Shaping a minibinder against oomycete cytochrome b-c1 subunit 7

The target, subunit 7 of the cytochrome b-c1 complex from Oomycota: MSKLIAKVAALYRKKVGESLTQYGLKYDDVLVDTPEVVTALSWLKKKDYLGRTRRIARAADCGLKRSYLTEELQQVQRPFDNYLYEKVQEAEKLQVERDALTKW

The starting design, an 81-residue minibinder: GKNYYRNYYQYQLYKNLIIFIIFKHFGILGDEARKVLKLLRKFRRALRRGASKKELERIYRKLQKAIKRFQKAEQKILKLA

The predicted pose of the binder on its target:
Amino acid sequence: MSKLIAKVAALYRKKVGESLTQYGLKYDDVLVDTPEVVTALSWLKKKDYLGRTRRIARAADCGLKRSYLTEELQQVQRPFDNYLYEKVQEAEKLQVERDALTKW
Amino acid sequence: GKNYYRNYYQYQLYKNLIIFIIFKHFGILGDEARKVLKLLRKFRRALRRGASKKELERIYRKLQKAIKRFQKAEQKILKLA
């Protein structure tokens, strides 16, 4: 049973990765702008933030033109290079600590 | 001056439409995905008919909550992979 669940999850991950790759996006590019995500974005190095901005703009252009990246460009995409994940977790941890202190 | 709040919400609509279009192909999160799509359509219609800032903000907050819920469910699945 756990092997079947893992296989279904792997298929889902593969499909998500294919969609991200077609538009040149990373998963962390498309996280909804919760306060924790906004905080995490503020901690990015300038080059990483600019890279995110460029990827989103390129994806928007692909969506507008109803086209995908070229096959050559798709081959070099790293859709699960989760550059924001740890910062989002840290921002969530700080928010929990802040909430506990303000109750006090 | 223009209606600056409308420009902000037009940008948010465009951004969230692109995000959802990218992920619409997989139905494993059907109820969560349908709720996001319903709210995206509602938000788009409100923008087109010139809804007030208060109405746009109300719909947008519901949309953000729905997207957050969808992404949390998705992230649970991705961790199992």
């Amino acid at each position: 049973m756990s092997k079947l669940i893992a296989k279904v999850a792997a298929l889902y991950r593969k499909k998500v990765g294919e969609s991200l790759t077609q538009y040149g996006l990373k998963y962390d590019d498309v996280l909804v702008d919760t306060p924790e995500v906004v905080t995490a974005l503020s901690w990015l190095k300038k080059k990483d933030y600019l890279g995110r901005t460029r990827r989103i703009a390129r994806a928007a252009d692909c969506g507008l033109k109803r086209s995908y990246l070229t096959e050559e460009l798709q081959q070099v995409q790293r859709p699960f290079d989760n550059y924001l994940y740890e910062k989002v977790q840290e921002a969530e941890k700080l928010q929990v600590e802040r909430d506990a202190l303000t109750k006090w | 001056g223009k209606n600056y709040y409308r420009n902000y919400y037009q940008y948010q609509l465009y951004k969230n439409l692109i995000i959802f279009i990218i992920f619409k192909h997989f139905g494993i999160l059907g109820d969560e995905a349908r709720k996001v799509l319903k709210l995206l359509r509602k938000f788009r219609r409100a923008l087109r008919r010139g809804a007030s800032k208060k109405e746009l903000e109300r719909i947008y907050r519901k949309l953000q909550k729905a997207i957050k819920r969808f992404q949390k469910a998705e992230q649970k699945i991705l961790k199992l992979a």

The site is mostly helical. It includes the target's A9, Y12, R13 and V16, continues through Y23 and Y27 into a stretch from V30 to T34, and reaches over to R52, I56 and A60. The binder meets it with its first and third helices and nearby loop residues. All structures here are computed, and the effects on binding are estimates that no experiment has tested. Each variant is compared with the baseline, the best design up to that point, and every substitution is in the binder.

The first variant changes L to Y at position 78 and A to W at position 81, and it is a much poorer predicted binder. In the baseline, L78 nestles against the target's Y12, R13, Y27 and F80, while A81 lies beside the target's A9 and R13. The variant cannot be placed reliably on the target. Two bulky rings may crowd this end of the interface, though either could be responsible.

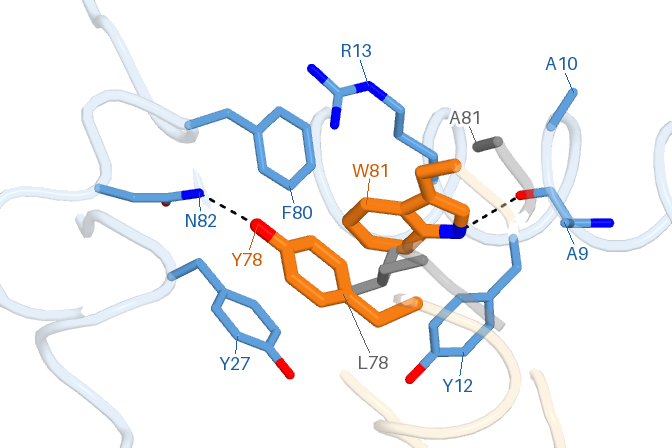
L78Y and A81W near the target's A9, Y12, R13, Y27 and F80, with old side chains in gray, new ones in orange and target residues in blue. Throughout, dashed lines are the polar contacts of just the one model drawn; the text goes by what most predictions agree on, which may be fewer bonds.

With L to H at position 29, predicted binding is about the same. This loop leucine only grazes the target's Y12, and histidine makes no lasting contact, so there seems to be little to lose. The baseline stays.

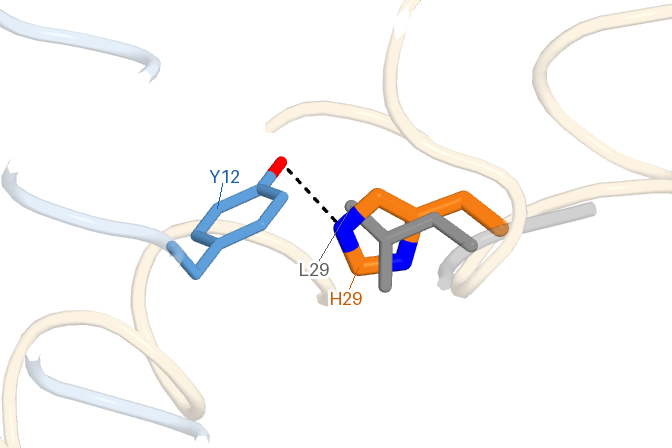
L29H beside the target's Y12.

Pairing K to N at position 15 with E to W at position 74 gives a much poorer predicted binder. The binder's K15 forms a salt bridge with the target's D33, despite lying near the positive R52. Its E74, in the third helix, hydrogen bonds to the target's Y12 and Y27. Asparagine lacks the charge and tryptophan cannot accept those bonds, so either loss might explain why no dependable binding arrangement emerges.

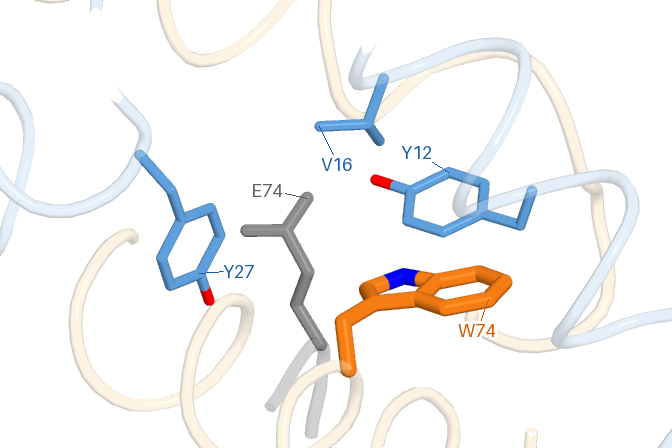
E74W with the target's Y12, V16 and Y27.

On its own, L to V at position 78 makes a much poorer predicted binder. Again the model finds no convincing placement. Valine is shorter than leucine, branches next to the backbone and is less comfortable in a helix, so it probably fits less well among the target's Y12, R13, Y27 and F80.

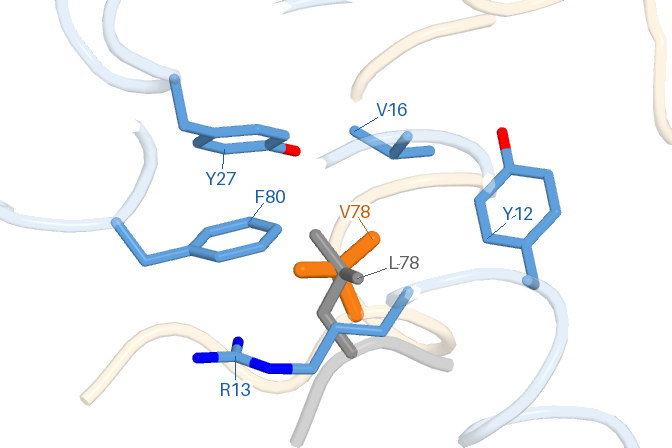
L78V among the target's Y12, R13, V16, Y27 and F80.

Next come I to M at position 28 and Q to K at position 71, and the result is a much poorer predicted binder, with an uncertain position on the target. I28, in a loop, only brushes the target's V8. Q71 hydrogen bonds to the backbone of the target's V30 and V32 and rests against L31. A glutamine amide can both donate and accept hydrogen bonds, whereas lysine only donates. That makes position 71 the likelier cause, though the pair is not separated.

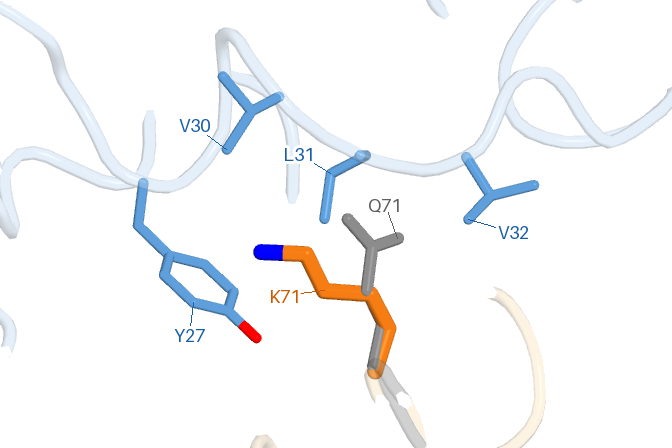
Q71K near the target's Y27, V30, L31 and V32.

Changing I to L at position 18 and I to V at position 19 yields a better predicted binder. These first-helix isoleucines touch the target's A60 and V30, respectively. Neither replacement keeps a consistent contact, and the binder's F23 also loses V30, so the contacts do not explain the gain. Both substitutions enter the baseline.

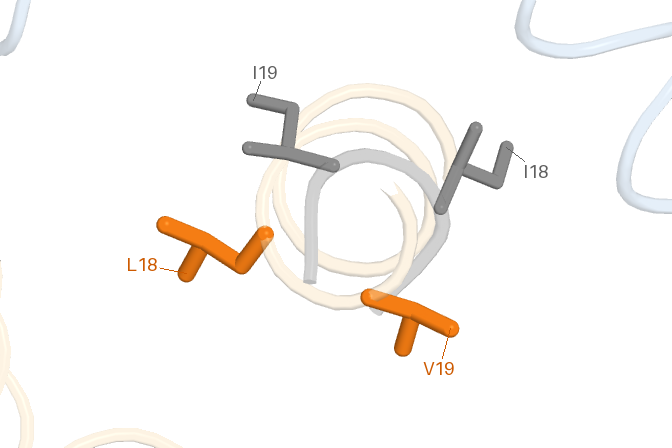
I18L and I19V, with the old binder overlaid on the new pose.

A variant with L to V at position 78 and K to Y at position 79 is a poorer predicted binder. K79 has no regular partner, while the new tyrosine lies against the target's Y27, N82 and Y85 and hydrogen bonds to D28. V78 touches the target's Y27 and F80 and forms a backbone hydrogen bond with R13, but it loses leucine's contact with Y12, and the binder's A81 leaves A9. Given valine's earlier result, the added contacts may simply fail to make up for the missing leucine.

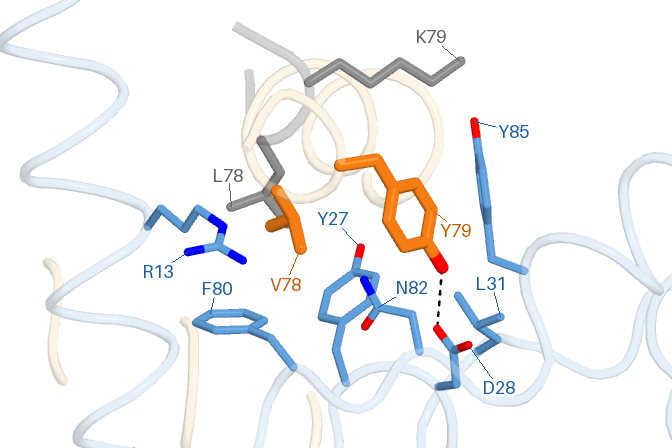
L78V and K79Y with the target's R13, Y27, D28, F80, N82 and Y85.

Q to N at position 75, together with L to M at position 80, also produces a poorer predicted binder. Q75 leans on the target's Y27, which the shorter asparagine hardly reaches. Position 80 is marginal either way: leucine skims the target's I5, A6 and A9, and methionine only A9. The looser fit against Y27 is a plausible cause, but is not isolated.

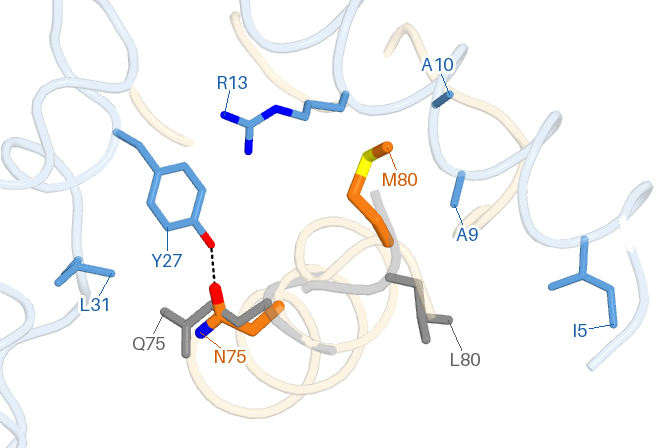
Q75N and L80M near the target's I5, A9, R13, Y27 and L31.

With N to Y at position 16 and I to Y at position 22, the design is a much better predicted binder. Neither first-helix position holds a stable contact in the baseline. Now Y16 covers the target's V32 and Y22 meets the target's Y23. The binder shifts as well, bringing its F23 against the target's S19 and L20. Broad rings suit such nonpolar surface, but the gain could come from either tyrosine or from the new seating. Both are carried forward.

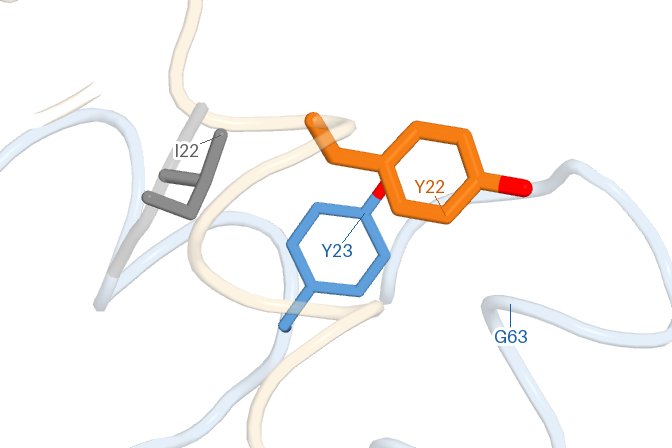
I22Y near the target's Y23 and G63, with the old binder overlaid on the new pose.

Substituting H to K at position 25 and Y to L at position 60 leaves a poorer predicted binder. In the shifted baseline, the loop residue H25 hydrogen bonds to the backbone of the target's K15 and V16, and Y60 in the third helix hydrogen bonds to the target's D33. Lysine makes only glancing contact with the target's S19 and Q22, and leucine has no hydroxyl to offer. Either set of lost bonds could matter.

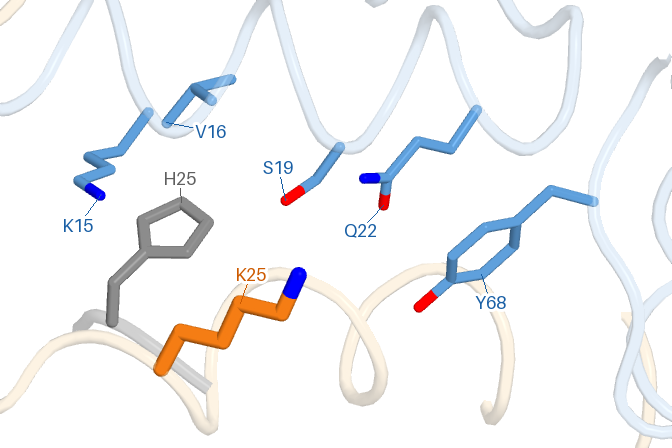
H25K near the target's K15, V16, S19, Q22 and Y68.

L to Y at position 18 plus E to H at position 74 makes a much poorer predicted binder, one the model cannot seat with confidence. By now L18 fits against the target's Y23 and A59, where a tyrosine may be too large. Histidine, meanwhile, removes the carboxylate that links the target's Y12 and Y27. Either change could account for the drop.

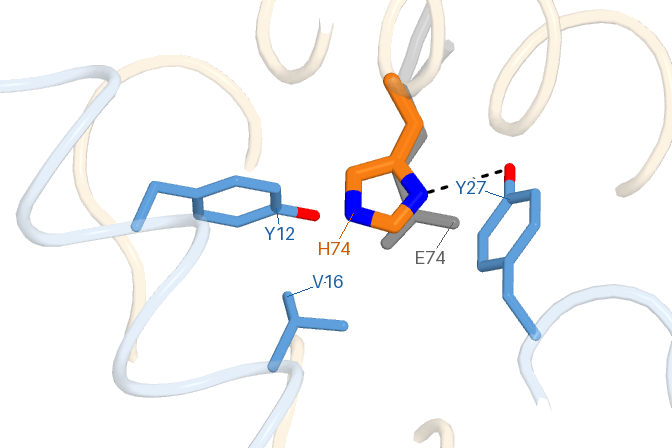
E74H with the target's Y12, V16 and Y27.

The combination of L to Y at position 29 and L to I at position 78 is a poorer predicted binder. Y29 gives up the contact that L29 now has with the target's Y12. I78 keeps leucine's neighbors and adds Y12. Elsewhere the binder's K68 gains a salt bridge with the target's E36, while its F23 loses L20. The contacts give no clear explanation, though isoleucine shares valine's branching near the backbone and may be similarly awkward here.

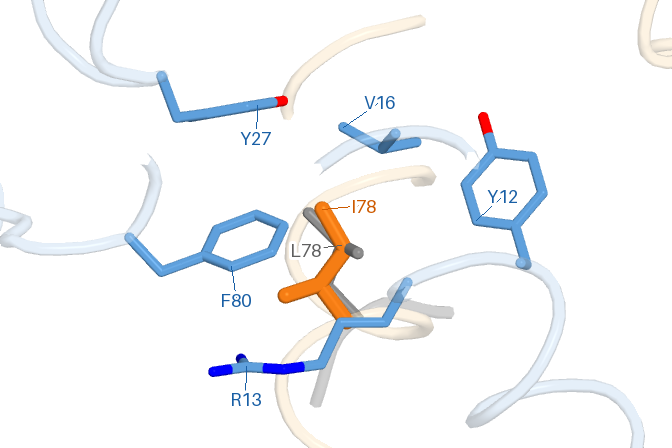
L78I among the target's Y12, R13, V16, Y27 and F80.

E to D at position 74 gives a poorer predicted binder. Aspartate keeps the charge and still hydrogen bonds to the target's Y12 and Y27. However, the binder's F23 loses the target's S19 and L20, and its L29 loses Y12. The shorter side chain may have to pull the binder out of position to reach the tyrosines, which suggests that length matters here as well as charge.

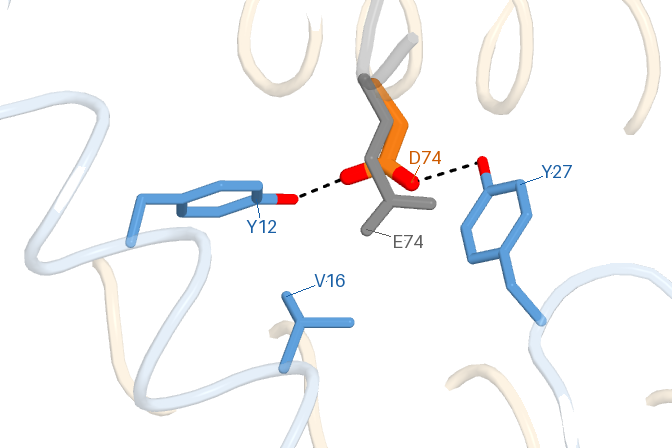
E74D with the target's Y12, V16 and Y27.

Introducing Y to N at position 8 and Y to I at position 11 results in a poorer predicted binder. Early in the first helix, Y8 hydrogen bonds to the target's D33 and Y11 rests on the target's I56. Neither smaller replacement stays in touch, and the binder's F23 again comes away from S19 and L20. The reach of one or both tyrosines probably helps steady this helix.

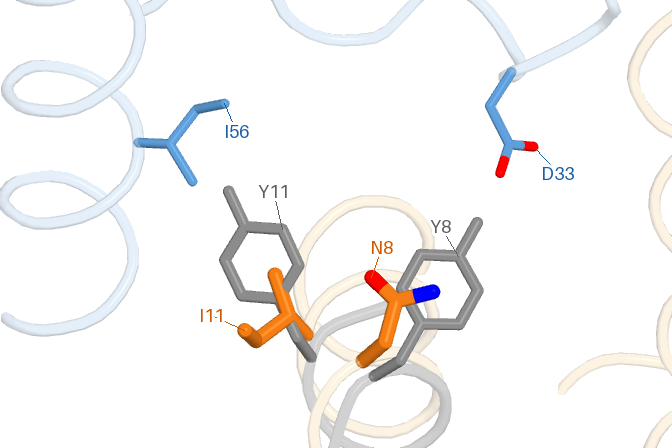
Y8N and Y11I with the target's D33 and I56.

A lone K to Y at position 15 makes a much poorer predicted binder. The lysine now lies along the target's V30 and I56, still near R52. Tyrosine removes that like-charge pairing but finds no lasting partner, and the binder's Y11, V19 and Y22 lose the target's I56, V30 and Y23, respectively. Lysine's long, flexible chain seems to fit where a rigid ring does not.

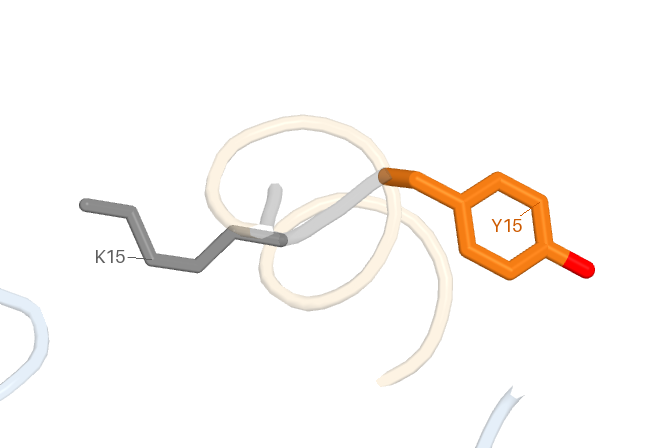
K15Y, with the old binder overlaid on the new pose.

With I to K at position 21, the design is a better predicted binder. Neither residue makes sustained contact with the target from this first-helix position, and the binder's Y22 even loses the target's Y23. Lysine may suit a solvent-facing spot better, but the contacts do not explain the improvement. The substitution is kept.

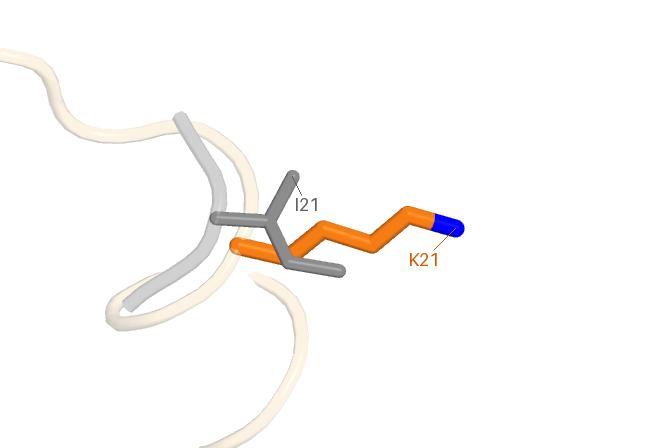
I21K on the binder, with no target residue close enough to draw.

The best design overall carries N16Y, I18L, I19V, I21K and I22Y, all in the first helix. It is a much better predicted binder than the start, and its interface is modeled with confidence.

Its sequence: GKNYYRNYYQYQLYKYLLVFKYFKHFGILGDEARKVLKLLRKFRRALRRGASKKELERIYRKLQKAIKRFQKAEQKILKLA

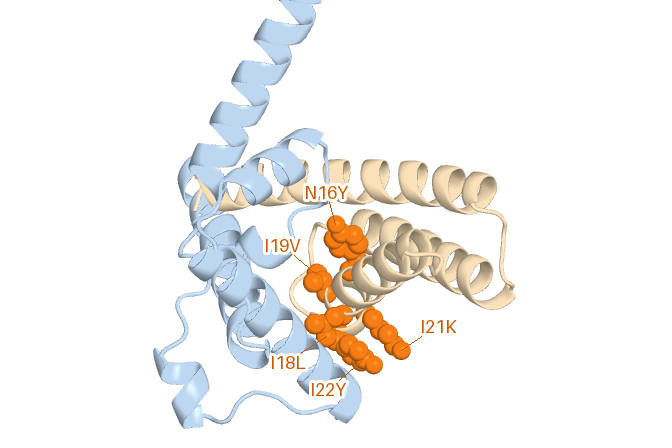
The whole final complex, with the target in pale blue, the binder in pale orange and side chains that differ from the start as orange spheres.

For this target, the predictions favor a closely fitted third helix. Position 74 prefers a full-length glutamate between the target's Y12 and Y27, and position 78 a leucine against Y12, R13, Y27 and F80. Paired substitutions also support, less directly, glutamine at 71 for the backbone of the target's V30 and V32, glutamine at 75 beside Y27, and a small residue at 81.

Across the rest of the interface, the models favor lysine at 15 along the target's V30 and I56. Among residues changed only in pairs, they lean toward tyrosines at 11 and 16 over the target's I56 and V32, tyrosines at 8 and 60 to hydrogen bond with D33, and histidine at 25 by the target's K15 and V16. Leucine at 18 ends up against the target's Y23 and A59, valine at 19 against V30, and phenylalanine at 23 against S19, L20 and Y23. Lysine at 21 and tyrosine at 22 belong to the favored design without holding a contact in it.

The predictions argue against shortening the side chain at 74 or 78, putting a ring at 15, and probably against rings at 74 or 78. They also give no reason to chase contacts for their own sake, since a variant can add them and still be a poorer predicted binder.